Tuning a nanobody against a Pseudomonas acyl carrier protein

The target, an acyl carrier protein from Pseudomonas: MDNEALRNKLNVMIAEQLGISEQEVSRGYGGYGHTLENLGADEYDIISLLMALSGEFGISISDEDAQTLDTPKAIYEYILKQTKG

The starting binder, a nanobody of 126 residues: QVQLQESGGGLVAAGGSLRLSCAASGNIGLIYLMGWYRQAPGKERELVASISLLGKTYYADSVKGRFTISRDNAKNTVYLAMASLKPEDTAVYYCAASEFDPNIRPTPSDPPYDYWGQGTQVTVSS

The two are predicted to dock like this:
């Protein structure tokens, strides 16, 4: 999966979890003020999303790493690192 | 099946301290919420403190500033550090835990805990 396809897949999964548009998720990659919490996620949403991502990409996300995955950009970069290694 | 085992209870003088531990064992899935409840004779069981997988804590007003909850996710263990103990803290303390279910979002009217320990007695003498 190339980087654009990964980003698009991630955007779909975040949008579905939070009940928002993919366009709204894409604005989170701009970094400013757009944490998952600012996009409307609570802790249940974040844990659900990370479990879904673990299954989808075949990766393991530690609790310590999960605490740092607070933006769509951080999640994208984490998956890229774990799958491109 | 998940089993919860409390330890650390006992007799202590007012103003003293105790530390409770509760370890989960068995066929453990993802433990979302761990917490402590207590029940004094003739009273209903009440939530004392809870802590989520990502570290969000709750404390009952009666224990704020005196009790501290923490957890070690690698060991599936929750701790309750109790300081400045009062005779009113005398109770059986129960550990509770809930597994994360992506299909069932918790609601305030529905108890979230799937598993309960057998309890440990804390007695605070005046």
């Amino acid at each position: 999966m190339d980087n654009e396809a990964l980003r698009n897949k991630l955007n779909v999964m975040i949008a579905e979890q939070l009940g928002i548009s993919e366009q709204e998720v894409s604005r989170g990659y701009g970094g400013y003020g757009h944490t998952l919490e600012n996009l409307g996620a609570d802790e249940y949403d974040i844990i659900s999303l990370l479990m879904a991502l673990s299954g989808e990409f075949g990766i393991s996300i530690s609790d310590e790493d999960a605490q740092t995955l607070d933006t769509p950009k951080a999640i994208y970069e984490y998956i890229l690192k774990q799958t491109k290694g | 099946q998940v089993q919860l085992q409390e330890s650390g209870g006992g007799l202590v003088a007012a103003g003293g301290s105790l530390r409770l531990s509760c370890a989960a064992s068995g066929n453990i899935g993802l433990i979302y919420l761990m917490g402590w409840y207590r029940q004094a004779p003739g009273k209903e069981r009440e939530l004392v403190a809870s802590i989520s997988l990502l570290g969000k804590t709750y404390y009952a007003d009666s224990v704020k500033g005196r009790f501290t909850i923490s957890r070690d996710n690698a060991k599936n263990t929750v701790y309750l550090a109790m300081a400045s103990l009062k005779p009113e803290d005398t109770a059986v303390y129960y550990c509770a835990a809930s597994e994360f279910d992506p299909n069932i979002r918790p609601t305030p009217s529905d108890p979230p805990y799937d598993y309960w320990g057998q309890g440990t007695q804390v007695t605070v003498s005046s």

The site is mostly helical, with the target's acidic D42, E43, D45 and D63 alongside its hydrophobic Y44, I46, I47 and M51. The nanobody reaches it with all three binding loops (CDR1, CDR2 and CDR3) and framework residue N73. Numbering runs sequentially along each chain and follows no antibody scheme.

All structures and binding effects here are computed, and none is measured. Each variant is built on the incumbent, the best design so far, and compared with it. Replacements are always in the binder.

1. The binder's Y32 (CDR1) rests on the target's E43 and I47, and L54 (CDR2) on E43, I46 and I47. In CDR3, F100 covers target Y44, I47, S48 and M51, while I104 grazes Y44. What would you expect Y32R, L54K, F100R and I104L to do to binding? Result: probably weaken it greatly. The starting design remains the incumbent. No reliable bound structure emerges. Positive charge might seem to suit an acidic site, but these charges replace side chains covering I47, and likely cost too much hydrophobic packing.

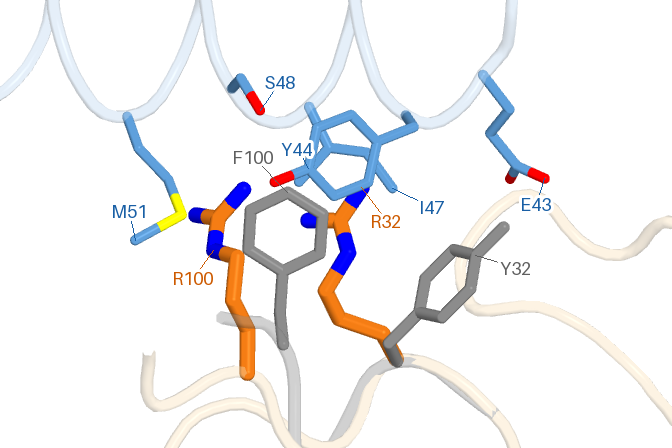
F100R and Y32R laid onto the earlier design's pose near target E43, Y44, I47, S48 and M51, with old side chains gray, new ones orange and target residues blue. These views use one predicted model apiece and draw its polar contacts as dashes; only those that persist from model to model count as bonds in the text.

2. Binder Y32 and L54 share target E43 and I47, and L54 also makes a backbone hydrogen bond to E43. Which way does binding move with Y32W and L54F? Result: upward, by prediction, and both replacements enter the incumbent. W32 keeps I47 and hydrogen-bonds to E43. F54 gives up the backbone bond but extends its packing to target Q67. Target D63 loses its hydrogen bond with binder N73, gaining one with the I31 backbone and a salt bridge with framework R71. Larger rings plausibly fill the surface better, though the credit cannot be split.

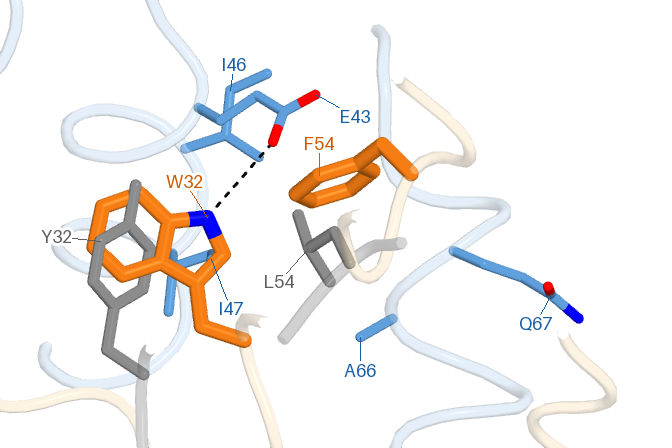
L54F and Y32W beside target E43, I46, I47, A66 and Q67.

3. In CDR2, S52 hydrogen-bonds to target E43, which K56 only brushes. How does the variant with S52G and K56H bind compared with the incumbent? Result: more weakly in the model, so the incumbent stays. H56 packs against E43 and hydrogen-bonds to it, while G52 hardly reaches it. The new bond apparently fails to make up for the serine hydroxyl, although removing a lysine near an acid may also hurt.

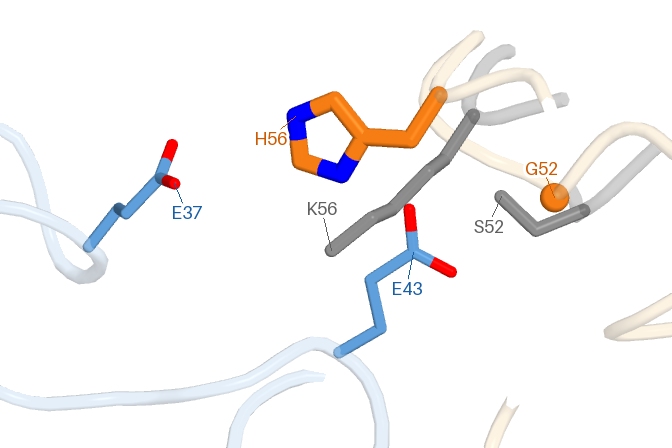
K56H and S52G near target E37 and E43.

4. Binder W32 holds target E43 and I47, L53 lies against D63, A66 and Q67, F54 spans E43, I46, I47 and Q67, and F100 covers the patch from Y44 to M51. Assume W32H, L53F, F54R and F100Y go in: is binding predicted to drop? Result: yes, and none is kept. R54 forms a salt bridge with E43, Y100 hydrogen-bonds to target S48, and F53 meets I47 and A66. However, H32 lacks the bond to E43, and R54 leaves I47. Those losses may outweigh the new polar contacts.

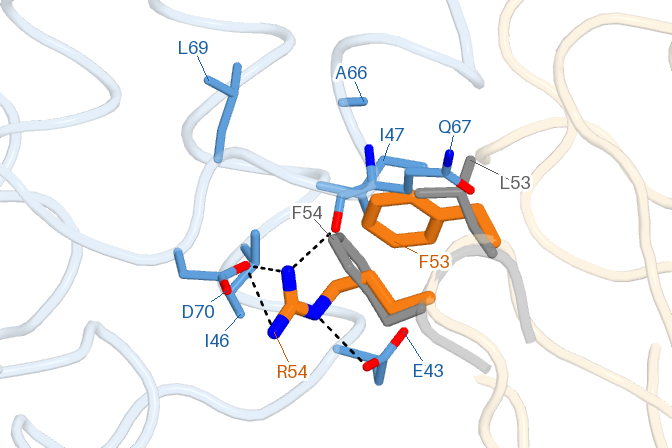
F54R and L53F among target E43, I46, I47, A66, Q67 and D70.

5. Binder S52 offers its hydroxyl to target E43, with K56 at the fringe of the same residue. How would you characterise the outcome of S52K and K56N? Result: impaired binding is predicted, and the incumbent stands. K52 leans on E43 without a salt bridge, N56 finds no lasting partner, and binder W32 loses its bond to E43. As with glycine, the hydrogen bond from position 52 is gone, which suggests that a short donor fits here, though position 56 changes both times.

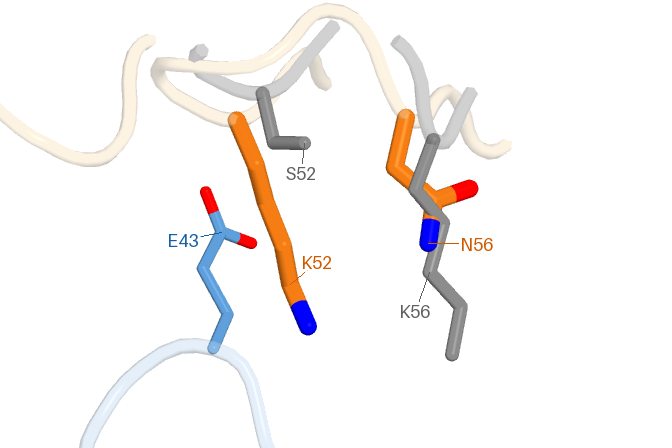
S52K and K56N next to target E43.

6. Binder W32 and F100 both cover target I47. In CDR3, D101 skims target Y44, while R105 lies on Y44 and forms salt bridges with D42 and D45. What should W32Y, F100I, D101L and R105F do to binding? Result: probably weaken it severely, so all are discarded. The model cannot place this binder with confidence. Tyrosine at 32 is tolerated in the starting design, so the likelier causes lie in CDR3, which loses both the ring at 100 and the charge at 105.

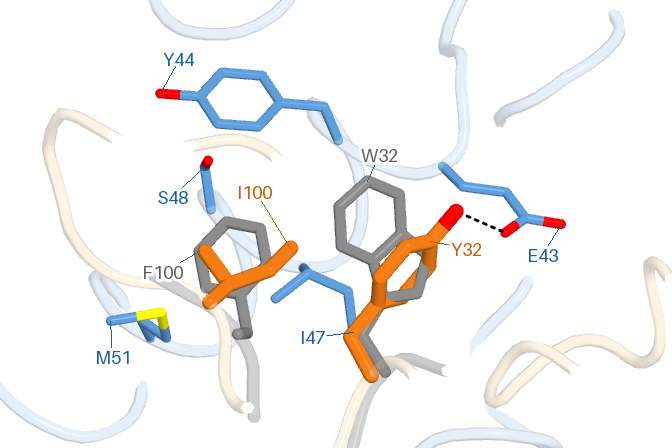
F100I and W32Y with target E43, Y44, I47, S48 and M51.

7. Binder R105 pairs with target D42 and D45 while resting on Y44. In which direction does R105N alone move binding? Result: downward in the prediction, and arginine stays. N105 still packs on Y44, but the salt bridges vanish, as does the bond from binder W32 to target E43. A short, neutral amide evidently cannot stand in for a long, charged side chain at these aspartates.

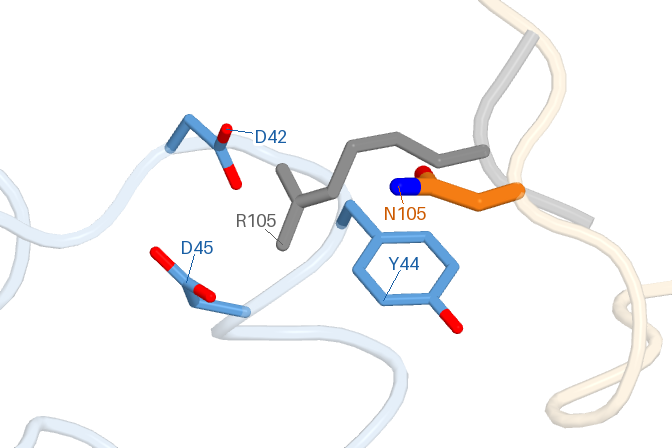
R105N facing target D42, Y44 and D45.

8. Binder F54 sits on target E43, I46, I47 and Q67, and K56 makes only glancing contact with E43. How does the variant with F54Y and K56Y compare with the incumbent? Result: it is modelled to bind more weakly and is set aside. Y54 hydrogen-bonds to the backbone of target A66, and Y56 to target E37. Yet the packing on Q67 goes, along with the bond between binder W32 and E43. Accommodating the hydroxyls may disturb a better arrangement.

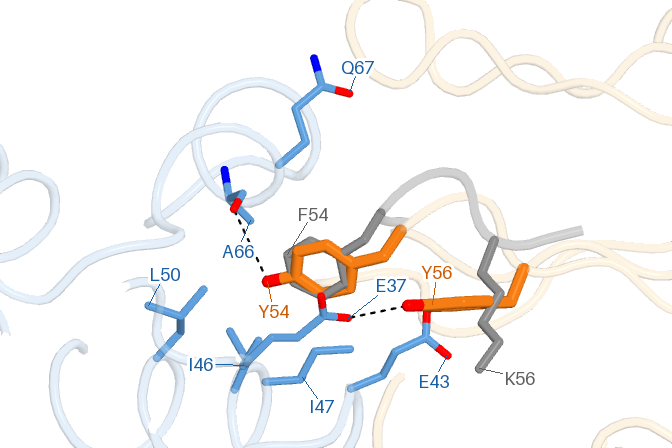
F54Y and K56Y near target E37, E43, I46, I47, A66 and Q67.

9. In CDR1, L30 touches target M51 and D63. Suppose L30F is introduced: does predicted binding drop? Result: no, it rises, and F30 joins the incumbent. The ring contacts target I47, L50, M51, I61 and A66. With only one replacement the credit is clear, and the likely reason is that phenylalanine fills a hydrophobic pocket that leucine only borders.

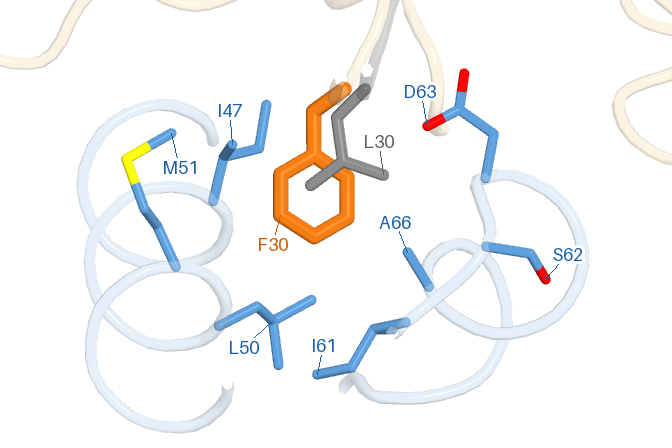
L30F among target I47, L50, M51, I61, D63 and A66.

10. Binder F54 covers target E43, I46, I47 and Q67, and R105 bridges D42 and D45. What is the binding outcome of F54K and R105K? Result: impaired binding, as computed, and the incumbent is unchanged. K54 gains a salt bridge with target D70 and hydrogen bonds to the backbone of A66 and Q67, but abandons I47. K105 keeps D42 and loses D45. Added polar contacts again seem a poor trade for covering I47, and lysine appears less able than arginine to span the aspartates.

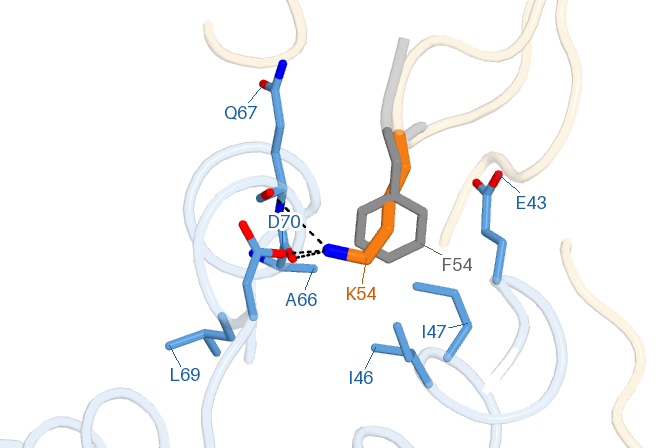
F54K beside target E43, I46, I47, A66, Q67 and D70.

11. G29 in CDR1 just reaches target D63, and I104 in CDR3 just reaches Y44. What would you expect from G29Q and I104R? Result: probably stronger binding, and both are carried forward. Q29 brushes target M51 and S54, R104 remains marginal at Y44, and the backbone of binder F30 gains a hydrogen bond to D63. These contacts explain little. Glutamine may steady the loop, or arginine may complement the target's negative charge.

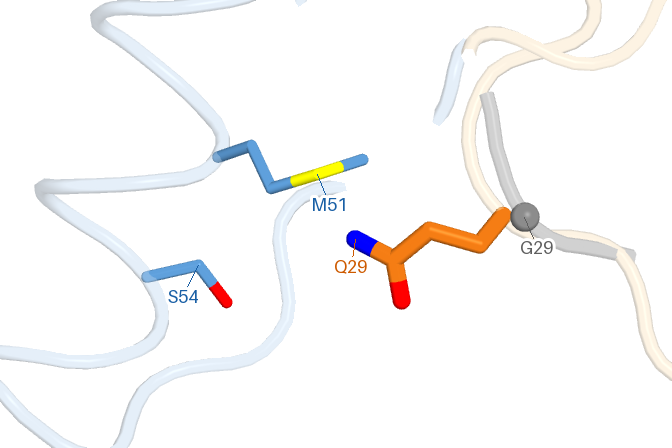
G29Q near target M51 and S54.

12. Binder L53 lies against target I47 and D63, and R105 engages D42, Y44 and D45. Where does binding go with L53N and R105V? Result: steeply downward, by prediction, and neither is retained. No dependable pose is found. Valine cannot form the salt bridges, a loss already associated with R105N, and a polar asparagine beside I47 may compound it.

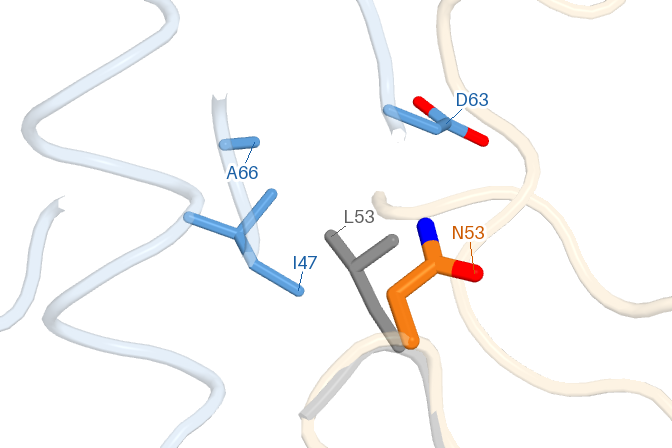
L53N laid onto the earlier design's pose near target I47, D63 and A66.

13. Binder Q29 grazes target M51 and S54, while F54 rests on E43, I46, I47 and Q67. How does a variant with Q29G and F54L, both restoring starting residues, compare? Result: it is predicted to bind far more weakly, so the incumbent holds. L54 touches the same residues and recovers its backbone bond to E43. The damage shows in CDR1, where F30 loses its backbone bond to target D63 and W32 lets go of E43 and I47. Positions 29 and 54 may help by holding neighbours in place.

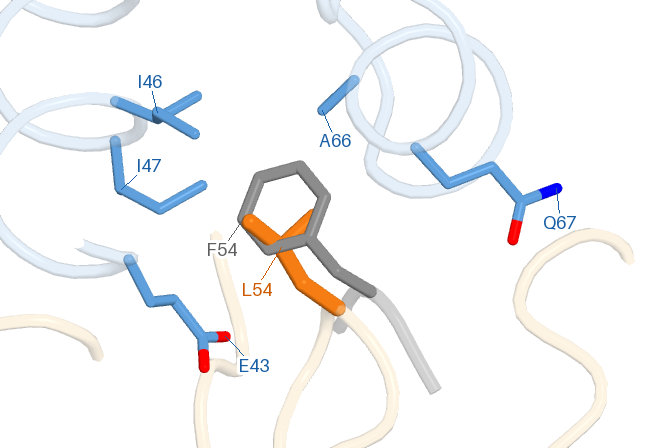
F54L with target E43, I46, I47, A66 and Q67.

14. In CDR3, N103 skims target Y44, while P106, S109 and P111 have no persistent target contact. Assume N103T, P106R, S109T and P111L are made: is binding predicted to fall? Result: no, it is predicted to rise, and all four enter the incumbent. Of these, only R106 reaches the target, faintly at Y44, while binder W32 adds packing on E43. The contacts hardly account for the gain, which might reflect loop shape or added positive charge.

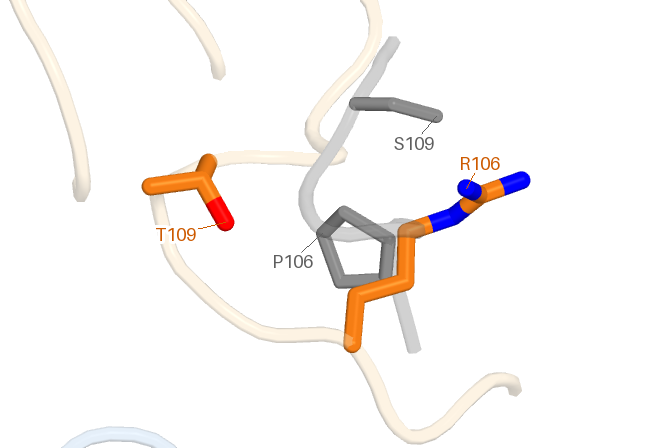
P106R and S109T, with no target residue close enough to be drawn.

15. Binder F30 occupies the pocket of target I47, L50, M51, I61 and A66, and D101 lightly touches Y44. How would you characterise binding with F30Y and D101Q? Result: heavily impaired in the model, and both are dropped. Y30 hydrogen-bonds to the I61 backbone but no longer packs on L50, I61 or A66. Q101 stays peripheral. The hydroxyl probably keeps the ring from settling into the pocket, though an effect of D101Q on CDR3 cannot be excluded.

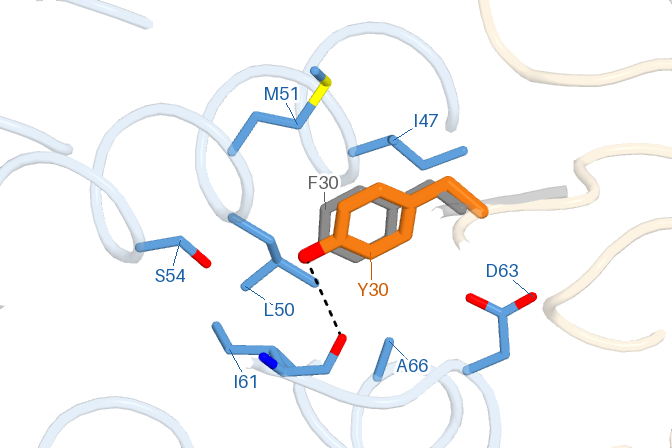
F30Y among target I47, L50, M51, I61, D63 and A66.

16. In CDR1, I28 brushes target D63, and I31 hydrogen-bonds to it through its backbone. What, if anything, should I28M and I31V do to binding? Result: probably next to nothing, and the incumbent is kept. M28 makes no stable contact, and V31 preserves the hydrogen bond, as expected for one that needs no side chain.

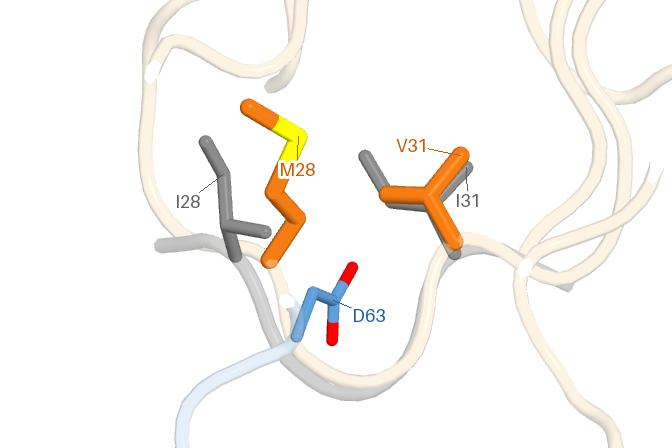
I31V and I28M near target D63.

The best design overall is variant 14, predicted to bind far better than the start and with a confidently modelled interface. It carries G29Q, L30F, Y32W, L54F, N103T, I104R, P106R, S109T and P111L.

Its sequence: QVQLQESGGGLVAAGGSLRLSCAASGNIQFIWLMGWYRQAPGKERELVASISLFGKTYYADSVKGRFTISRDNAKNTVYLAMASLKPEDTAVYYCAASEFDPTRRRTPTDLPYDYWGQGTQVTVSS

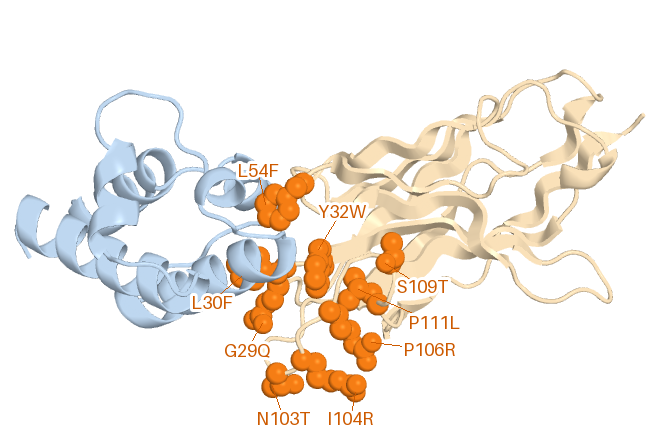
The whole final complex, with the target pale blue, the binder pale orange and side chains that differ from the start as orange spheres.

So what does this target want? The predictions favor a hydrophobic centre around its I47, covered by binder F30, W32, L53, F54 and F100. Phenylalanine at 30 has the clearest support, filling the pocket toward target L50, I61 and A66. Phenylalanine also suits 54, against I46 and Q67, and 100, across Y44 and M51.

Around that centre, they favor specific partners for the target's acids: arginine at 105 for D42 and D45, serine at 52 and tryptophan at 32 for E43, and framework R71 with the CDR1 backbone for D63. The replacements at 29 and along CDR3 appear helpful in groups, perhaps indirectly.

The predictions argue against trading hydrophobic cover on I47 for charge, adding hydroxyls to the rings at 30 and 54, and giving up S52 or R105. Most of that evidence comes from combined replacements, but it repeatedly suggests that a new hydrogen bond or salt bridge is not worth disturbing the packing.